User: The target is a DUF1570 domain-containing protein from Chloroflexota, possibly a single domain of it: MRVLGRELADPFTEFWDEFSPDLTVTESDIENGLSTVFGDQGADATAPYEPRWMSLPDDDLAHHVAHELTHQVMVSRKYPKTMRGVGYPPNSAEARVGEDLEEMVLHPSLEVILEPFGFSHEFILNRMAEGARGGMSSAPVPDYGTPWHFTWAIRHCLLRMELPRHLWTPIETIYTERAPEAAALGRELLDIMLEVGWGGREQALEAMTRTRDCLSLDVQDKVLVLDTDTGRIL

The starting binder is a nanobody (VHH): DVQLVESGGGLVQPGGSLRLSCAASESFSKRKVMAWYRQGPGEQRELVAVIGRRGSTRYADSVKGRFTISRDNAKNMVYLLMSNLRPEDTAVYYCNRVFEGPWGQGTQVTVSS

Predicted starting complex, target first:
Amino acid sequence: MRVLGRELADPFTEFWDEFSPDLTVTESDIENGLSTVFGDQGADATAPYEPRWMSLPDDDLAHHVAHELTHQVMVSRKYPKTMRGVGYPPNSAEARVGEDLEEMVLHPSLEVILEPFGFSHEFILNRMAEGARGGMSSAPVPDYGTPWHFTWAIRHCLLRMELPRHLWTPIETIYTERAPEAAALGRELLDIMLEVGWGGREQALEAMTRTRDCLSLDVQDKVLVLDTDTGRIL
Amino acid sequence: DVQLVESGGGLVQPGGSLRLSCAASESFSKRKVMAWYRQGPGEQRELVAVIGRRGSTRYADSVKGRFTISRDNAKNMVYLLMSNLRPEDTAVYYCNRVFEGPWGQGTQVTVSS
Repeated sequence: MRVLGRELADPFTEFWDEFSPDLTVTESDIENGLSTVFGDQGADATAPYEPRWMSLPDDDLAHHVAHELTHQVMVSRKYPKTMRGVGYPPNSAEARVGEDLEEMVLHPSLEVILEPFGFSHEFILNRMAEGARGGMSSAPVPDYGTPWHFTWAIRHCLLRMELPRHLWTPIETIYTERAPEAAALGRELLDIMLEVGWGGREQALEAMTRTRDCLSLDVQDKVLVLDTDTGRIL
Repeated sequence: DVQLVESGGGLVQPGGSLRLSCAASESFSKRKVMAWYRQGPGEQRELVAVIGRRGSTRYADSVKGRFTISRDNAKNMVYLLMSNLRPEDTAVYYCNRVFEGPWGQGTQVTVSS
């Protein structure tokens, strides 16, 4: 199957054949770099853009596209979502915390959906680890209780679930040295994720609600949880 | 209506063999990626073996060389041949499309001397 002028083979073609009936995205959309999958730069041939999609190895491009499309599969399966509280604009740090929480909760279920296809994990895991080390080493340590503090705690939990020990250990060291309170909160989030488990929409709903509450993000409706099956806001 | 039924589990000694079967409706399994999963007591459900639409197979590292997944599309059957069974293979085994609910009842495999 063609993606950004490149021919992608299995496992991507098998993933596409399995899930394309459940998607609104067409083969032509993927080939032409539809912005909902690749961002604005992928869909506009005349716009100046970073060629990051064009420079990826085939396996990495395949995995990235499958990952983004799996979010749409999860929508069709009624997985929950976070919503920002009405007091926060869409691009605020507060709105970002809700998006980060959603990703943390849904990511292990997303990976379970992808696992049968056998996409390479190596690129994604190395990119996650590199990004975390670079960002944490250069960024100011966020003050306790700020949106960036919650983002660091959420990232701690996500990276601990996803990274093998040799990639996680350097990151754990940075957390221990620079942000021990965020790490402690990240471990509390991990305890909830492990207790609830993943791989189903009901588990995701429980985990999303409990991790949101653990961060006190229910207070003043900072982060709302939408049960997409019933329409209830929790 | 039941979309799938797992069967063929039982009690077996270490080193023994079992063949699990998954009878699925045509609308559920035909031309789909199918997989066997297992869940031990107090554990998360884990992927065991996958069979693709075109017959490609993949296995968890813990079962490679011991387990064989196969399918018969004409009969809407998926099979898991398990050989050289170990106590750690004790679990409820489930057949499904790529982690799609609802799940069947599963079939219990117990490996014990």

Where do they meet?

Advisor: The site is mostly helical. The target offers an acidic stretch (Glu14, Asp17, Glu18, Asp22), a hydrophobic patch (Phe19, Val112, Ile113, Pro116, Phe117) and Arg77. All three binder CDRs and part of the framework make contact. Numbering is sequential along each chain, with no antibody scheme. Every structure and outcome here is computed rather than measured, with designs judged at their predicted interface.

User: What does Val33Pro do as a first step?

Advisor: In the binder's CDR1, Val33 rests against target Glu14 and Phe117, and its backbone hydrogen-bonds to Glu18. The swap scores far below the parent sequence, meaning the best design so far. The variant cannot be placed reliably on the target. Proline lacks an amide hydrogen and restricts the backbone, so it may disrupt that bond.

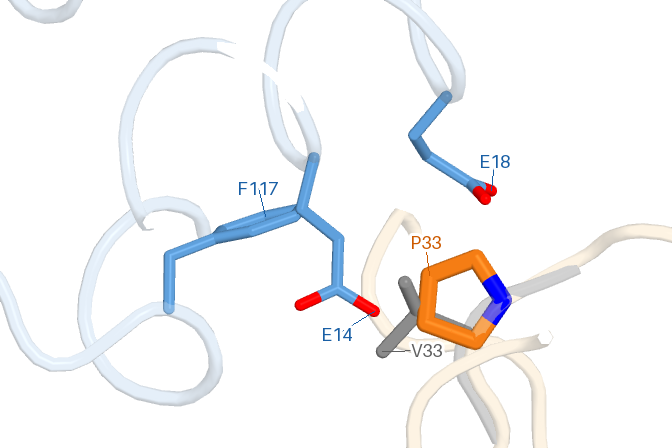
Val33Pro overlaid on the parent's pose near target Glu14, Glu18 and Phe117, with the old side chain gray, the new one orange and target residues blue. The close-ups each come from a single predicted structure, whose polar contacts are dashed; a bond that most other predictions lack is treated as absent in the text.

User: What about Arg58His + Phe99Asn?

Advisor: Arg58 in CDR2 hydrogen-bonds to the target backbone at Glu115 and Pro116 and touches Phe117 and Gly118. In CDR3, Phe99's backbone bonds to target Arg77. The pair scores about level, so the parent sequence stays. His58 touches Pro116 and Gly118, while Asn99 hydrogen-bonds to Asp22, Arg77 and the Glu18 backbone. New bonds may offset lost ones.

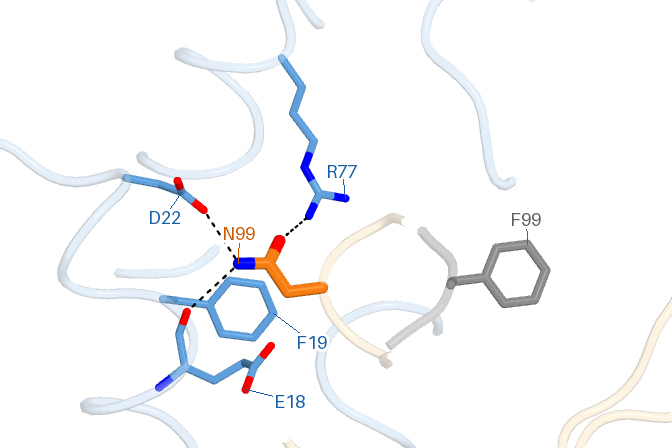
Phe99Asn, with the old binder overlaid on the new pose, beside target Glu18, Phe19, Asp22 and Arg77.

User: And Gly52Arg?

Advisor: Gly52 in CDR2 only grazes target Glu14. This swap comes out far behind in the prediction. No dependable pose emerges, so contacts cannot explain it, though a long, charged side chain may fit poorly here.

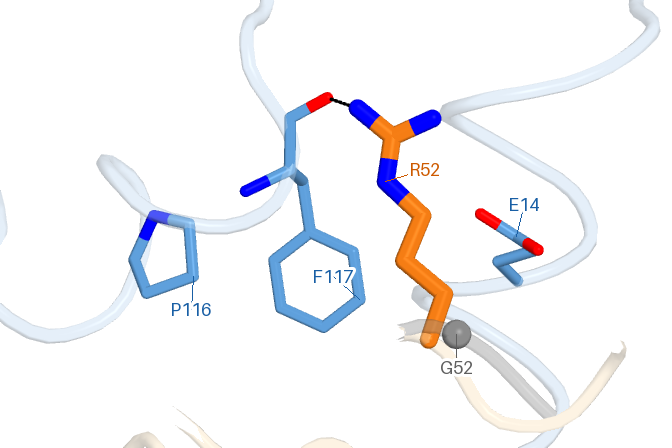
Gly52Arg beside target Glu14, Pro116 and Phe117.

User: How does Gly52Phe compare?

Advisor: It replaces the same glycine at the edge of target Glu14. It is predicted to boost binding and joins the parent sequence. Phe52 lies against Glu14 and Phe117, and binder Ser56 gains a hydrogen bond to Glu14, although binder Val33 and Arg53 lose their contacts with that residue. The ring probably covers surface that glycine leaves bare.

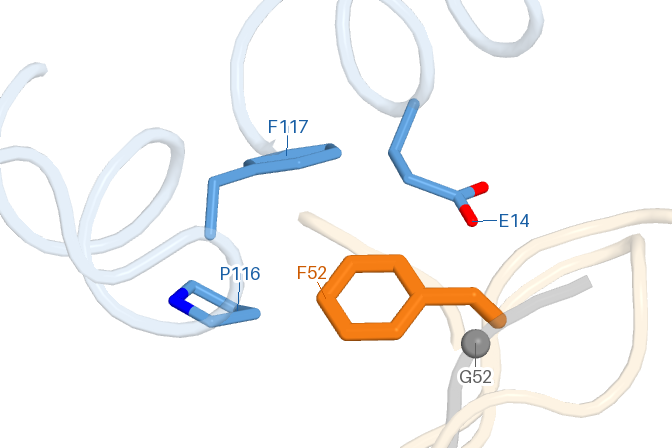
Gly52Phe beside target Glu14, Pro116 and Phe117.

User: What happens with Val50Ala?

Advisor: Val50 in CDR2 sits against target Pro116. The variant scores below the parent sequence. Ala50 hardly reaches the proline, and binder Arg58 loses its bond to the Pro116 backbone. Contacts appear elsewhere, but they seemingly cannot replace valine's close hydrophobic fit.

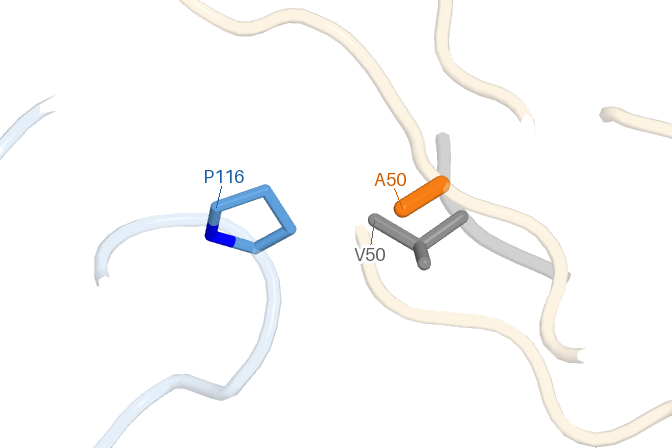
Val50Ala next to target Pro116.

User: And Phe52His + Arg53Tyr?

Advisor: In CDR2, Phe52 contacts target Glu14 and Phe117, and Arg53 forms a salt bridge with Asp17. The prediction is essentially unchanged, and neither swap is kept. His52 touches only Glu14, and Tyr53 makes no lasting contact. This suggests that another ring can serve at 52 and that the bridge is dispensable, though neither swap is tested alone.

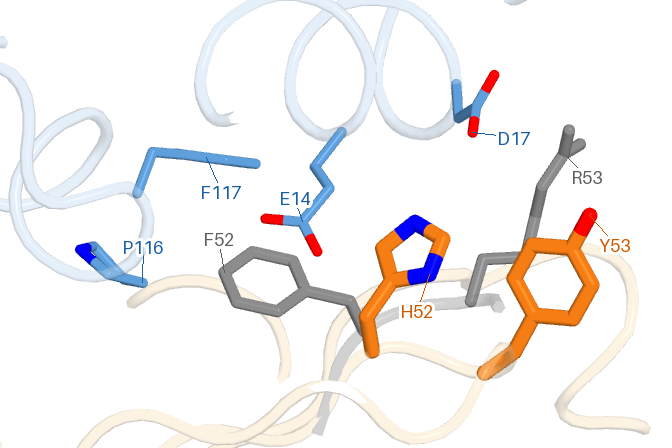
Phe52His + Arg53Tyr with target Glu14, Asp17, Pro116 and Phe117.

User: What does Arg54His do?

Advisor: Arg54, also in CDR2, has its own salt bridge to target Asp17. The swap is predicted to diminish binding. His54 merely brushes Glu14 and Asp17, probably because a shorter, mostly neutral side chain pairs less well with these acids.

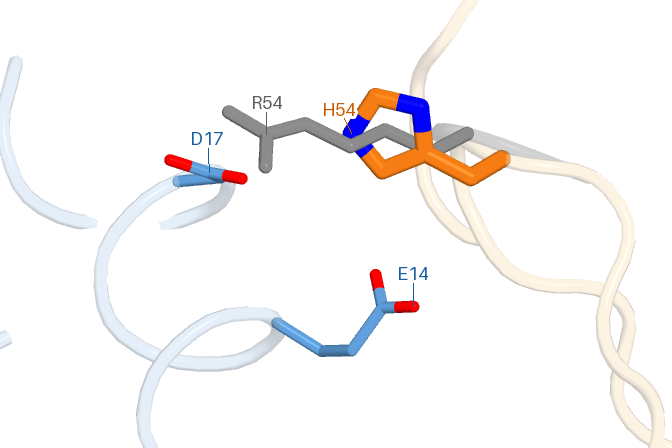
Arg54His near target Glu14 and Asp17.

User: How about Ser56Tyr?

Advisor: Ser56 in CDR2 hydrogen-bonds to target Glu14. This step comes out behind in the prediction. Tyr56 leans on Glu14 without that bond, while binder Arg54 gains a salt bridge to it. The small serine likely positions its hydroxyl in a way tyrosine cannot.

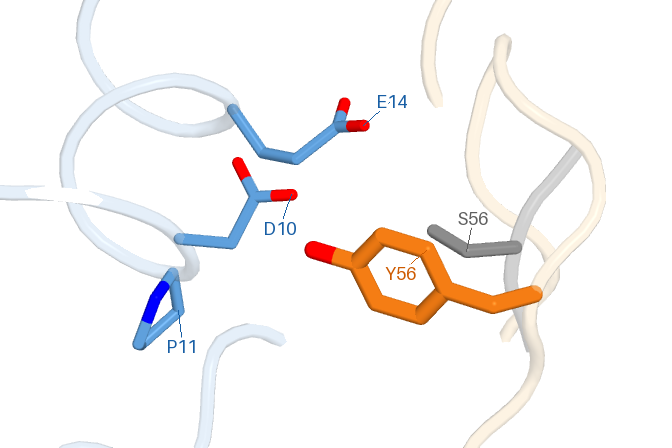
Ser56Tyr with target Asp10, Pro11 and Glu14.

User: And Phe99Leu?

Advisor: In the current parent sequence, Phe99 of CDR3 touches target Val112, Ile113 and Gly199. Leucine scores about the same and is not adopted. It retains the Val112 contact, and its backbone bonds to Arg77, so an aromatic ring seems optional here.

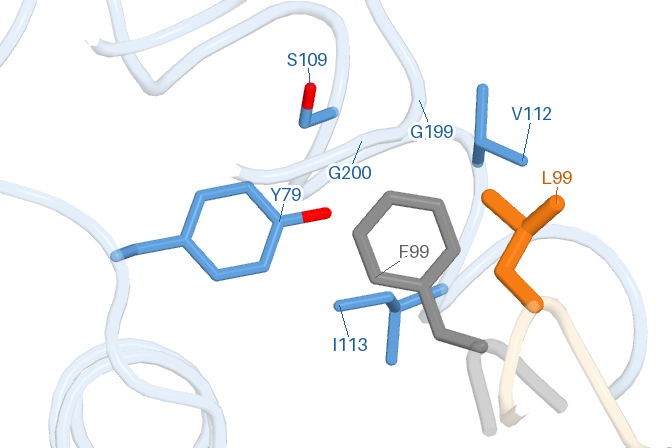
Phe99Leu among target Tyr79, Ser109, Val112, Ile113, Gly199 and Gly200.

User: What does Gly101Asp change?

Advisor: Gly101 in CDR3 has no consistent contact with the target. The swap scores far above the parent sequence and is carried forward. Asp101 only skims target Gly200 and Arg201. Elsewhere, binder Arg97 gains contact with Glu18 and a salt bridge to Asp22, and binder Lys32 gains a backbone bond to Glu18, while Arg54 loses its Asp17 bridge. The direct contacts hardly explain so large a gain. Aspartate may steady the loop or benefit from Arg201's positive charge.

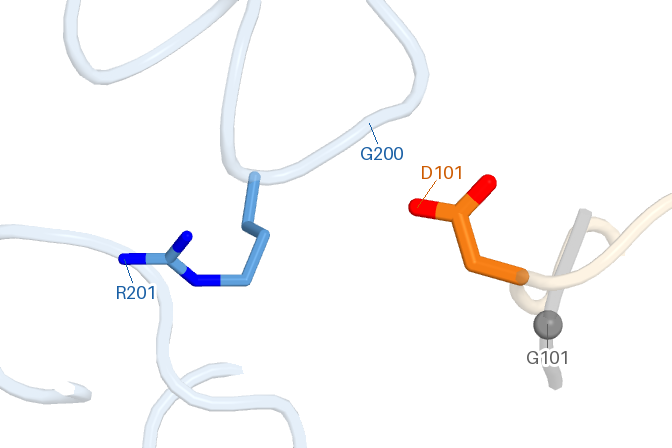
Gly101Asp near target Gly200 and Arg201.

User: What about Phe52Lys?

Advisor: The binder's Phe52 lies against target Glu14 and Phe117. Lysine is predicted to diminish binding. It forms a salt bridge with Glu14 but gives up Phe117. Taken with the arginine and histidine variants, this suggests that the position prefers a ring to a flexible cation, even beside an acid.

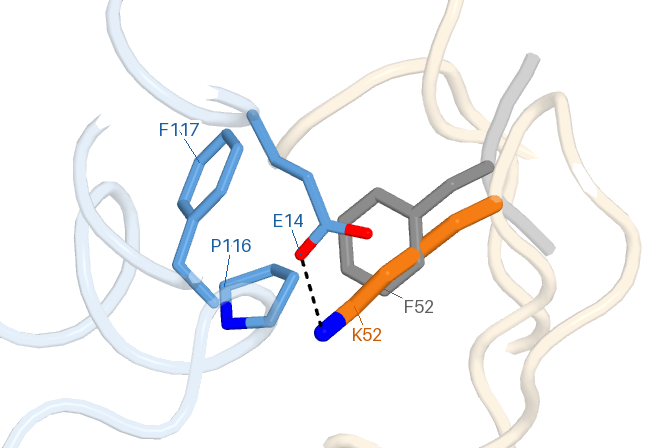
Phe52Lys beside target Glu14, Pro116 and Phe117.

User: How does Val33Ala + Val98Ile fare?

Advisor: Binder Val33 now touches target Glu18 and Phe117, with its backbone bonded to Glu18. Val98 in CDR3 nestles against Phe19, Ile113, Pro116 and Phe117, with a backbone bond to Arg77. The pair comes out ahead in the prediction, and both swaps enter the parent sequence. Ala33 retains just the backbone bond, while Ile98 keeps valine's contacts and adds Glu18. Binder Phe52 and Arg58 settle against Pro116, and Lys32 trades its Glu18 bond for an Asp22 salt bridge, while Arg97 lets go of Glu18. Fuller coverage of the hydrophobic patch may help, but neither swap can be credited alone.

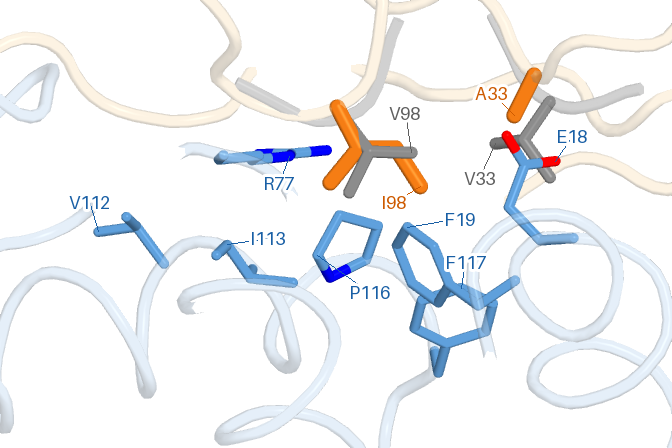
Val33Ala + Val98Ile with target Glu18, Phe19, Arg77, Val112, Ile113, Pro116 and Phe117.

User: And Ile98Arg + Phe99Tyr?

Advisor: Binder Ile98 occupies that patch, Phe99 touches target Val112 and Gly199, and both backbones bond to Arg77. This step scores far below the parent sequence. Tyr99 still touches Val112 and Gly199, but both backbone bonds disappear. Arg98 bridges to Glu18, yet loses Ile113 and sits close to the positive Arg77. Repulsion and a charge on hydrophobic surface are plausible causes, though tyrosine may contribute.

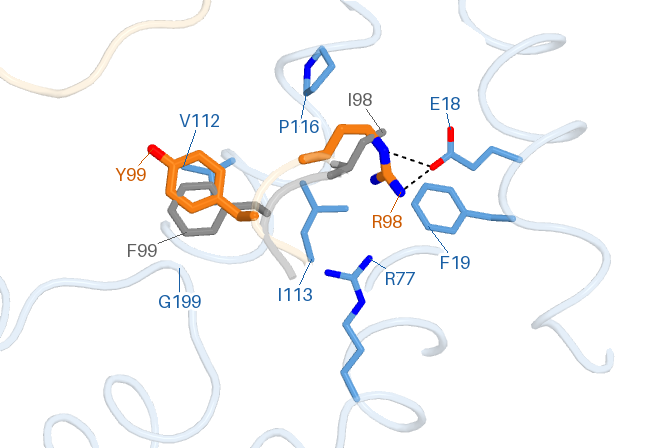
Ile98Arg + Phe99Tyr with target Glu18, Phe19, Arg77, Val112, Ile113, Pro116 and Gly199.

User: What does Arg58Ile do?

Advisor: Binder Arg58 hydrogen-bonds to the target backbone at Glu115 and Pro116 and lies along Pro116 and Phe117. The variant comes out behind in the prediction. Ile58 makes only glancing contact with Pro116, probably lacking both the reach and the hydrogen-bond donors. The earlier histidine also loses these bonds, but its partner swap may mask the cost.

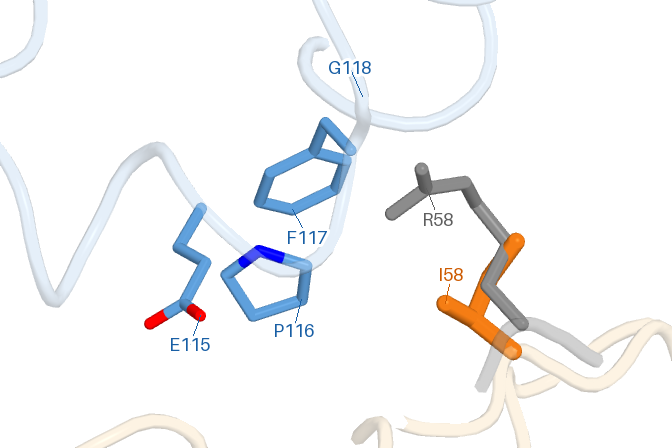
Arg58Ile near target Glu115, Pro116, Phe117 and Gly118.

User: What about Lys32Tyr + Ile98Leu?

Advisor: Lys32 in CDR1 forms a salt bridge with target Asp22, while Ile98 covers Glu18 and the hydrophobic patch. The pair scores roughly even with the parent sequence and is not kept. Tyr32 just grazes Glu18, and Leu98 preserves isoleucine's contacts except Ile113. Binder Arg97 gains bridges to Glu18 and Asp22, perhaps compensating for the lysine.

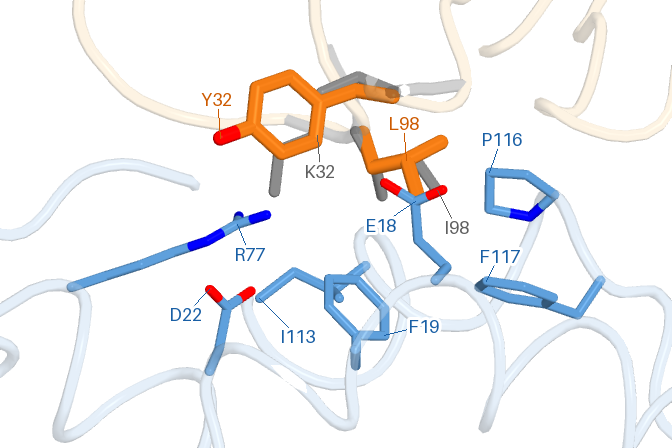
Lys32Tyr + Ile98Leu with target Glu18, Phe19, Asp22, Arg77, Ile113, Pro116 and Phe117.

User: Which design is best overall?

Advisor: It carries Val33Ala + Gly52Phe + Val98Ile + Gly101Asp and scores far above the start, with a confidently predicted interface. Its sequence is: DVQLVESGGGLVQPGGSLRLSCAASESFSKRKAMAWYRQGPGEQRELVAVIFRRGSTRYADSVKGRFTISRDNAKNMVYLLMSNLRPEDTAVYYCNRIFEDPWGQGTQVTVSS

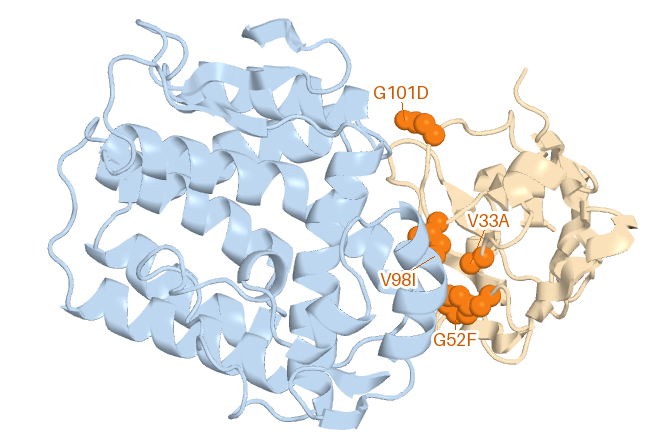
The whole final complex, with the target pale blue, the binder pale orange and side chains that differ from the start as orange spheres.

User: What does this target want from a binder?

Advisor: The predictions favor hydrophobic cover for the patch around target Pro116 and Phe117: valine at binder position 50, a ring such as phenylalanine at 52, and isoleucine or perhaps leucine at 98. Around it, they favor binder Arg58 reaching the target backbone, Ser56 bonding to Glu14, Arg54 near Asp17, and especially Asp101 near Arg201. Backbone bonds from binder position 33 to Glu18 and from CDR3 to Arg77 appear worth preserving, while the side chain at 99 seems more forgiving.

They disfavor proline at 33, long cations at 52, alanine at 50, histidine at 54, tyrosine at 56, isoleucine at 58 and probably positive charge at 98. A new salt bridge does not guarantee better predicted binding when it costs hydrophobic contact.